Target: Beta-lactamase-inhibitor-like PepSY-like domain-containing protein, from Pannonibacter: MPFRAAILSAAAALPLLWTPATAQVSDSQLIGMMGLTDVSAKDKQMQHGRQLQGRLADGTRIEAEFRSNGELEEIESKDGSFPISLIGPLLPDAVKANPSFPHGATLRKLEFDGKIELEGRTADGRRFEAKFSQDGSLLDFDTD

Starting nanobody, numbered straight along the chain: EVQLVESGGGLVQAGGSLRLSCVASGISISNDQLAWYRQPPGNERDWVATIVDDRLIYADSVKGRFTVSRDNAKNTLYLQMNSLEPEDTATYYCWDNKHMIWGQGTLVTVSS

A model of the two together, with the target as the first chain:
């Protein structure tokens, strides 16, 4: 009886793909993770990194910004929102396991700046901003 | 019990074909965004293909050779891989975005 099949996201077999603390994400990975189409990429001047734009299946425009060192800096919707589940592969397991993690939320922005910042609406529709440390600790959670 | 189980991997010569399956249990995948990823030996996991609603999206390296599809009646995601190359050697994983779960992987080895 394969009890290991019950291992939800036995992603322990996948540590190299998910470097959640550093957010090193290729364009290909971001496109696949979010299901983006109509993708365009712009290399900015050497010191400013690059930008990737695309559309979710529902047509929402997404913009991702990368630092000059290639690390993902932020993902933002330009005309809607995206489910928090879409960026699940980018989040440390400890963050997703935190009791305050806003499961079911929709996001306007995800940002990495030494911490993980989420902005959007909770599942019950209230605007929120939340900040987590890389080790999963809640640093701040504001709601309207 | 919620799980995704991949199968269909194996050893195949370059130019050959394989069909991978990912069977879901404990959840329905019929409305979910689903994807295939692969992890070559000694390398990071890389995205292969996504199916969401009526869109099929492929990494440039597999366009024209791989086809993703879904059979809702069997609760199964498929990856048809044709014209396989040694660079396609990897462990292949399926991913359900809504439930944020991975399968356990199936190894594909393409020999020259």
């Amino acid at each position: 009886m394969p009890f290991r099949a019950a291992i939800l996201s036995a992603a322990a077999a996948l540590p190299l793909l998910w470097t959640p603390a550093t957010a090193q994400v290729s364009d290909s990975q971001l496109i696949g993770m979010m299901g983006l189409t109509d993708v365009s990429a712009k290399d900015k001047q050497m010191q400013h990194g690059r930008q990737l734009q695309g559309r979710l299946a529902d047509g929402t425009r997404i913009e991702a910004e990368f630092r000059s060192n290639g690390e993902l800096e932020e993902i933002e919707s330009k005309d809607g929102s995206f489910p928090i589940s879409l960026i699940g592969p980018l989040l440390p397991d400890a963050v997703k396991a935190n009791p305050s993690f806003p499961h079911g939320a929709t996001l306007r922005k995800l940002e990495f700046d030494g911490k993980i910042e989420l902005e959007g609406r909770t599942a019950d529709g209230r605007r929120f901003e939340a900040k987590f440390s890389q080790d999963g600790s809640l640093l701040d959670f504001d709601t309207d | 019990e919620v799980q995704l189980v991949e199968s269909g991997g194996g050893l195949v010569q370059a130019g050959g074909s394989l069909r991978l399956s990912c069977v879901a249990s404990g959840i329905s995948i019929s409305n979910d965004q689903l994807a295939w990823y692969r992890q070559p030996p000694g390398n990071e996991r890389d995205w292969v293909a996504t199916i969401v609603d009526d869109r099929l999206i492929y990494a440039d390296s597999v366009k024209g050779r791989f086809t993703v599809s879904r059979d809702n009646a069997k609760n199964t995601l498929y990856l048809q891989m044709n014209s396989l190359e040694p660079e396609d050697t990897a462990t292949y994983y399926c991913w359900d975005n809504k439930h944020m779960i991975w399968g356990q992987g199936t190894l594909v080895t393409v020999s020259s």

The structures here are computed, and so is every gain or loss in binding; nothing was measured at the bench.

## Q33→M

Q33→M is strongly favored by the calculation and becomes the incumbent. Position 33 sits in CDR1, the first of the nanobody's three binding loops. The glutamine hydrogen-bonds to the backbone of the target's M33. The new methionine gives that up and rests against the target's M34 and L86 instead. The pose shifts too: the binder's N97 gains contact with S85, while its W102 leaves W18. A likely reason for the gain is that a greasy side chain suits greasy neighbors better than a polar one does.

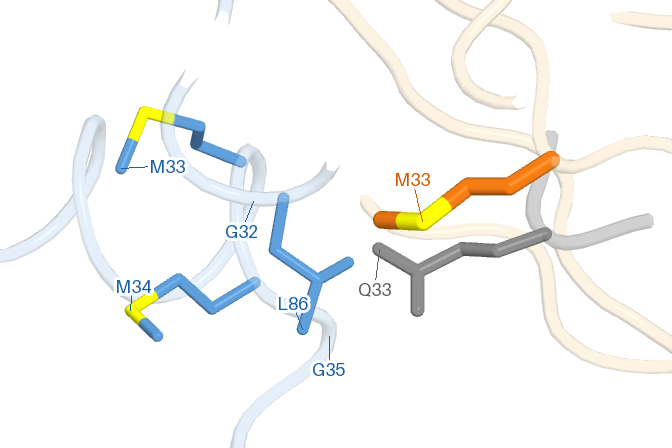
Q33→M with the target's G32, M33, M34, G35 and L86; the old side chain is gray, the new one orange and the target's residues blue. Each close-up shows one of several predicted models, with close polar atoms joined by dashes; only those that persist from model to model count as bonds in the text.

## R55→T

R55→T is disfavored by the calculation, so the incumbent stays. R55 lies in CDR2, where its side chain hydrogen-bonds to the backbone of the target's G35. Threonine is shorter and uncharged, and in the shifted pose it has no lasting contact with the target. The lost hydrogen bond probably accounts for at least part of the drop.

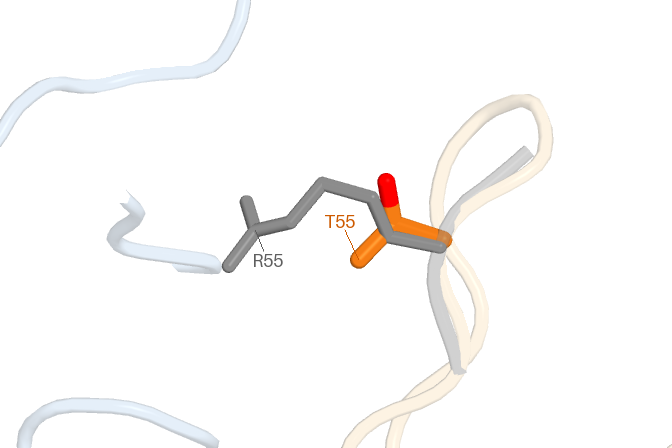
R55→T, with the old binder laid onto the new pose; no target residue is close enough to be drawn.

## R55→K/I57→V

The pair R55→K/I57→V is strongly disfavored by the calculation, and neither edit is kept. Both positions are in CDR2. Lysine keeps the positive charge of R55 but not its hydrogen bond to G35, and only brushes T37. At position 57, the incumbent's isoleucine lightly touches the target's I31 and G35, whereas the smaller valine reaches neither. The candidate probably suffers from giving up contacts at both places, though the pair cannot show which edit costs more.

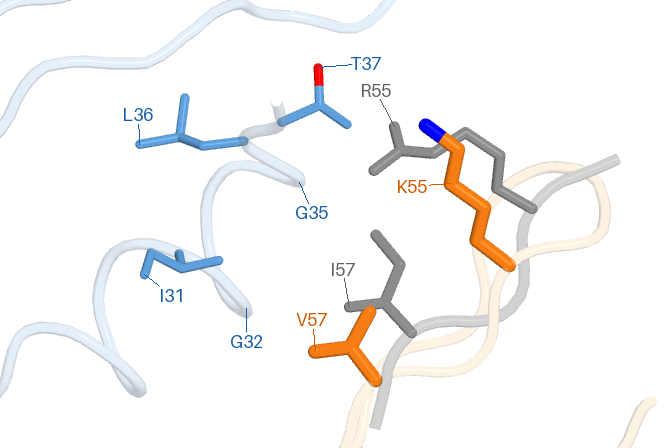
R55→K/I57→V with the target's I31, G32, G35, L36 and T37.

## R55→T/K98→R

With R55→T/K98→R, the candidate is again disfavored by the calculation, and the incumbent stands. Threonine at 55 loses the hydrogen bond to G35, just as it did alone. K98, in CDR3, has no steady contact with the target, and neither does the arginine that replaces it. Since R55→T was already disfavored by itself, it is the likelier source of the loss, but this candidate alone does not prove that.

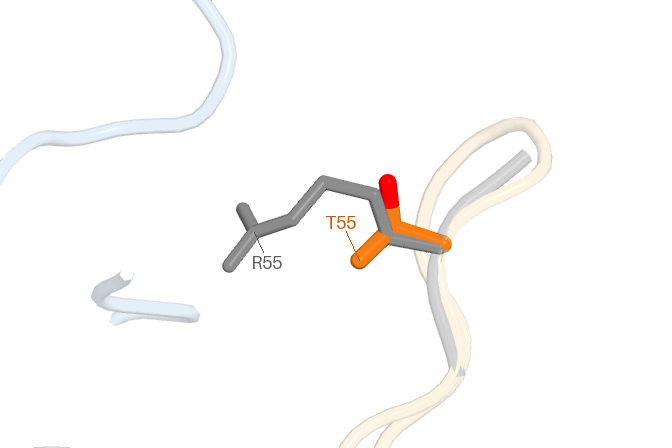
R55→T, with the old binder laid onto the new pose; no target residue is close enough to be drawn.

## M33→L/I57→T

M33→L/I57→T is strongly disfavored by the calculation, leaving the incumbent in place. The binder's M33 rests against M34 and L86, and its I57 lightly touches I31 and G35. With both replaced, the model no longer settles on a dependable way to dock the binder, so there are no new contacts to compare. Threonine is more polar than isoleucine, which may suit this greasy patch less well, but the blame cannot be divided between the two edits.

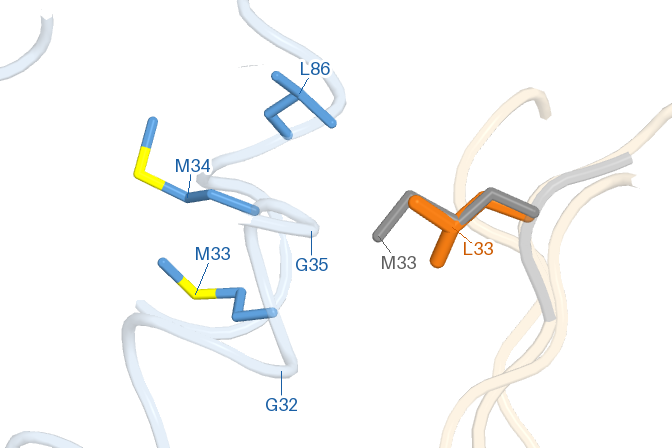
M33→L, with the variant laid onto the earlier design's pose, near the target's G32, M33, M34, G35 and L86.

## K98→R

K98→R is neither favored nor disfavored by the calculation, and the incumbent keeps its lysine. Neither side chain has a steady contact with the target, and both are positively charged, so a flat result is unsurprising. It also strengthens the case that R55→T caused the loss when these two edits were paired.

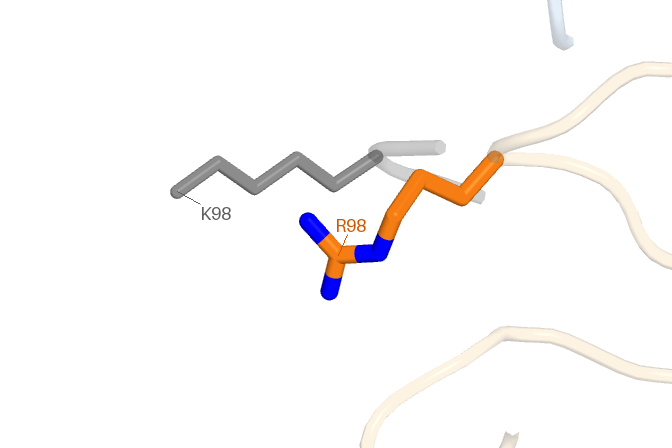
K98→R; no target residue is close enough to be drawn.

## T50→S

T50→S also comes out level in the calculation, so the incumbent is unchanged. T50, in CDR2, hydrogen-bonds through its side chain to the backbone of the target's G32. Serine makes the same bond, even though the pose shifts somewhat. Both residues carry a hydroxyl group, which is probably the feature that matters here.

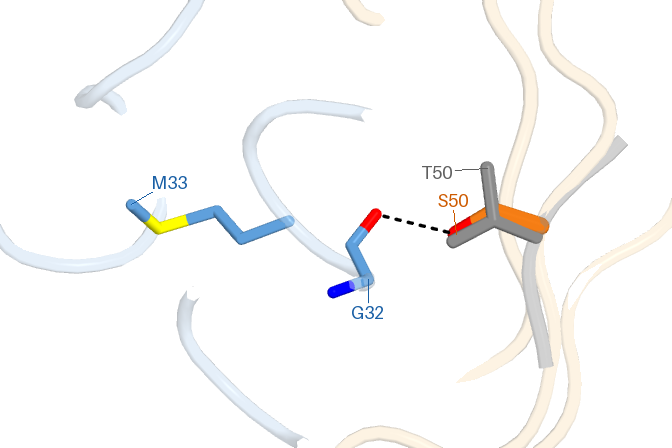
T50→S with the target's G32 and M33.

## M33→F/M100→W

M33→F/M100→W is strongly disfavored by the calculation, and the incumbent holds. In CDR1, M33 rests against M34 and L86; in CDR3, M100 touches S85, K96 and F101. Both methionines give way to rigid aromatic rings, and the model finds no reliable docked arrangement. The rings may fit poorly where flexible chains sat, but the contacts cannot confirm this or say which edit does the harm.

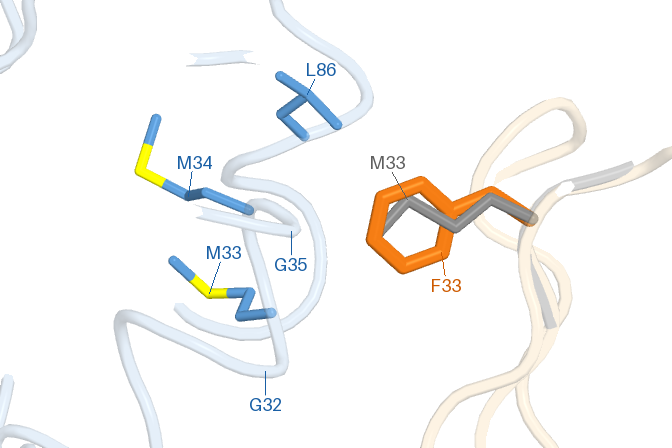
M33→F, with the variant laid onto the earlier design's pose, near the target's G32, M33, M34, G35 and L86.

## T50→S/N97→D

T50→S/N97→D is strongly disfavored by the calculation, so neither edit is carried forward. N97, in CDR3, is busy: its side chain hydrogen-bonds to both the backbone and the side chain of S85, and it also touches L86. In this candidate, no trustworthy pose remains. T50→S was neutral alone, which points to N97→D. Aspartate is close to asparagine in size but negatively charged, and that charge may be what this spot tolerates badly.

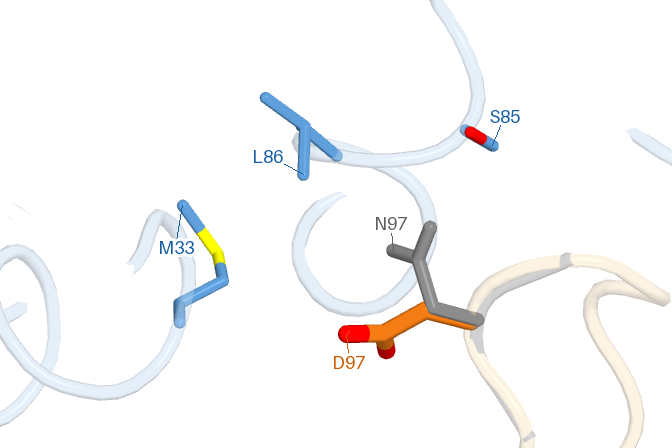
N97→D, with the variant laid onto the earlier design's pose, near the target's M33, S85 and L86.

## T50→N/N97→D

T50→N/N97→D is strongly disfavored by the calculation too, and the incumbent remains. The hydroxyl that bonds to G32 is replaced by an amide, while aspartate again takes the place of the asparagine that holds S85. Once more the docking is unsettled. N97→D is common to both failed pairs, which adds to the suspicion against it, while T50→N has no test of its own.

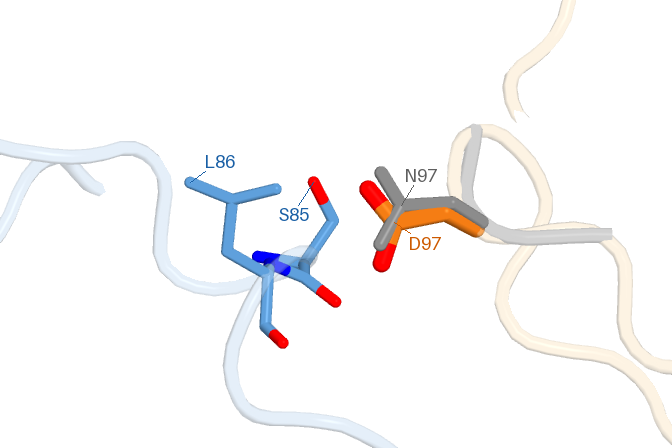
N97→D, with the variant laid onto the earlier design's pose, near the target's S85 and L86.

## R55→S/N97→Y

R55→S/N97→Y is strongly disfavored by the calculation, and the incumbent stays. Serine is too short to replace R55's reach toward G35, and tyrosine replaces the asparagine that hydrogen-bonds to S85. The model offers no pose worth reading in detail. Losing the arginine probably hurts, as it did with threonine, but what tyrosine contributes is unclear.

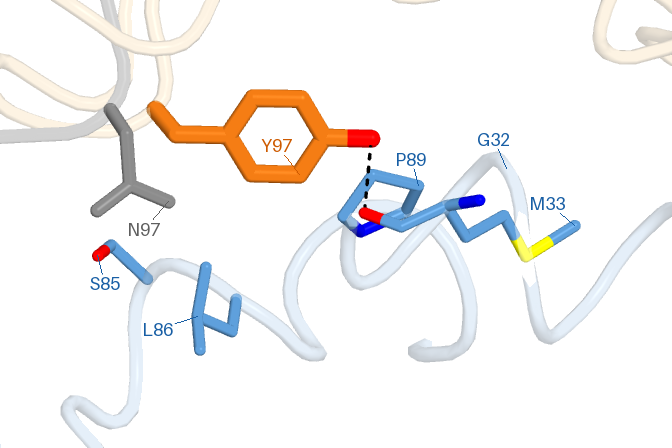
N97→Y with the target's G32, M33, S85, L86 and P89.

## I57→F/K98→R

I57→F/K98→R is favored by the calculation, and both edits enter the incumbent. Where I57 only grazed I31 and G35, F57 lies firmly against I31, G32 and G35. R98 now lightly touches S85. As the pose shifts, the binder's Y37 and W47 reach the target's M33, while W47 leaves S28, W102 leaves P89 and R55 loses its hydrogen bond to G35. K98→R was neutral before, so the larger, aromatic side chain at 57 is the more likely source of the gain.

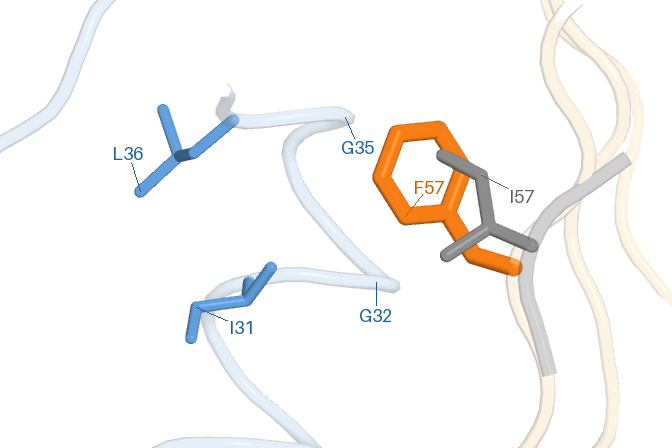
I57→F with the target's I31, G32, G35 and L36.

## M33→R/D53→N

M33→R/D53→N is strongly disfavored by the calculation, and the incumbent is kept. R33 hydrogen-bonds to the backbone of the target's M33 and still touches L86, but contact with M34 is gone. D53, in CDR2, grazed A57; N53 does not. Elsewhere, Y37 and W47 lose the target's M33 and R55 loses T37, while W102 regains P89. A charged side chain probably sits poorly among these greasy residues, and one hydrogen bond does not make up for it, although D53→N may share the blame.

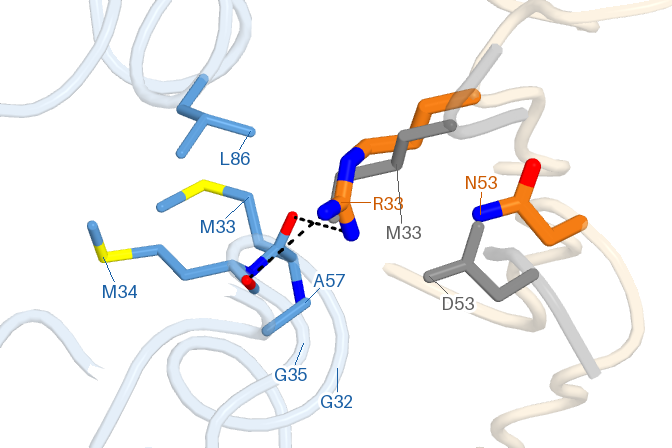
M33→R/D53→N with the target's G32, M33, M34, G35, A57 and L86.

## R98→D

R98→D is strongly disfavored by the calculation, so the incumbent keeps its arginine. R98 only grazes S85, and with aspartate the model loses its grip on a pose altogether. So slight a contact does not explain so large a drop. The plainest difference is the switch from positive to negative charge, which may matter beyond direct contact.

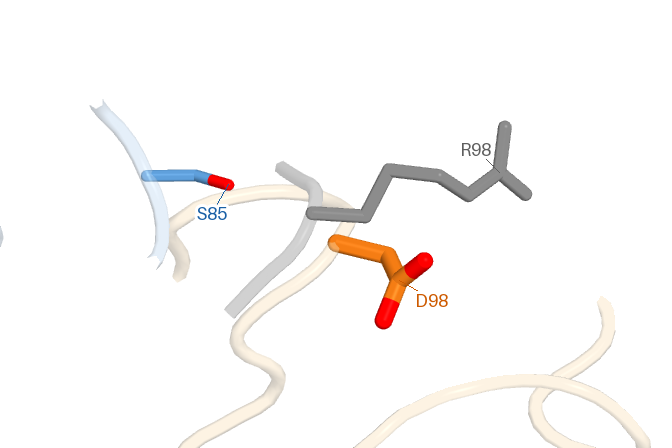
R98→D with the target's S85.

## F57→W/N97→Y

F57→W/N97→Y is favored by the calculation, and both edits are carried forward. W57 keeps the contacts with I31, G32 and G35 and adds a side-chain hydrogen bond to the backbone of L36. Y97 gives up both hydrogen bonds to S85, but gains one to the backbone of the target's M33 and rests against L86 and P89. Both new side chains are large aromatics that can also hydrogen-bond, which probably suits this mixed surface. How much each adds is not separable.

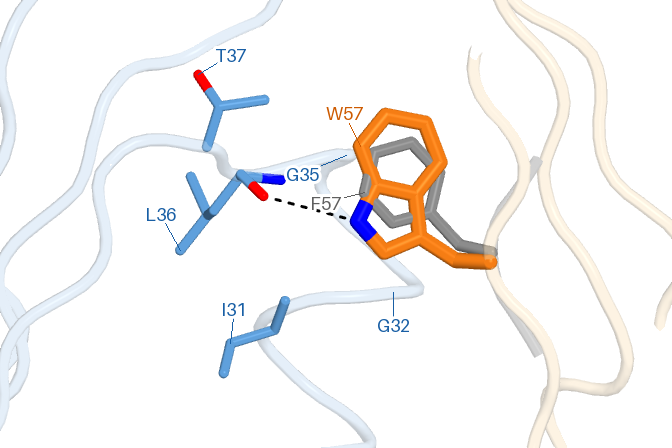
F57→W with the target's I31, G32, G35, L36 and T37.

## The final design

The last incumbent is the overall best, strongly favored over the starting nanobody by the calculation. It carries Q33→M, I57→W, N97→Y and K98→R.

Final nanobody: EVQLVESGGGLVQAGGSLRLSCVASGISISNDMLAWYRQPPGNERDWVATIVDDRLWYADSVKGRFTVSRDNAKNTLYLQMNSLEPEDTATYYCWDYRHMIWGQGTLVTVSS

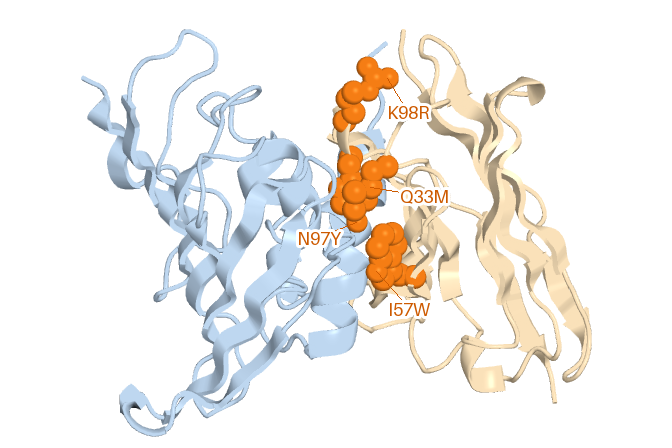
The whole final complex, with the target pale blue, the binder pale orange and the side chains that differ from the start as orange spheres.

## What this target wants from a binder

The predictions favor a binder that covers the target's greasy helical surface with well-matched bulk and hydrogen-bonds to the backbone at its edges. Position 57 wants a large aromatic: phenylalanine and then tryptophan each arrived in a favored pair, while valine and threonine appeared only in failed ones. Position 33 wants methionine. Glutamine is predicted to be weaker, and arginine, leucine and phenylalanine all failed, though always with a partner edit.

Position 50 needs a small side chain with a hydroxyl to hold G32; threonine and serine serve equally. At 97, asparagine works through S85, and tyrosine works through M33, L86 and P89 once the aromatic at 57 is present. Tyrosine failed earlier beside R55→S, so its value may depend on its surroundings. Aspartate there is best avoided.

Arginine is the safest choice at 55, since threonine is disfavored even alone. Position 98 accepts lysine or arginine, but not aspartate. In the final model, the framework helps as well: R45 forms a salt bridge with the target's D93, W102 hydrogen-bonds to that same residue, and Y37 and W47 cover M33. None of these four was varied, so keeping them is a sensible precaution rather than a tested rule.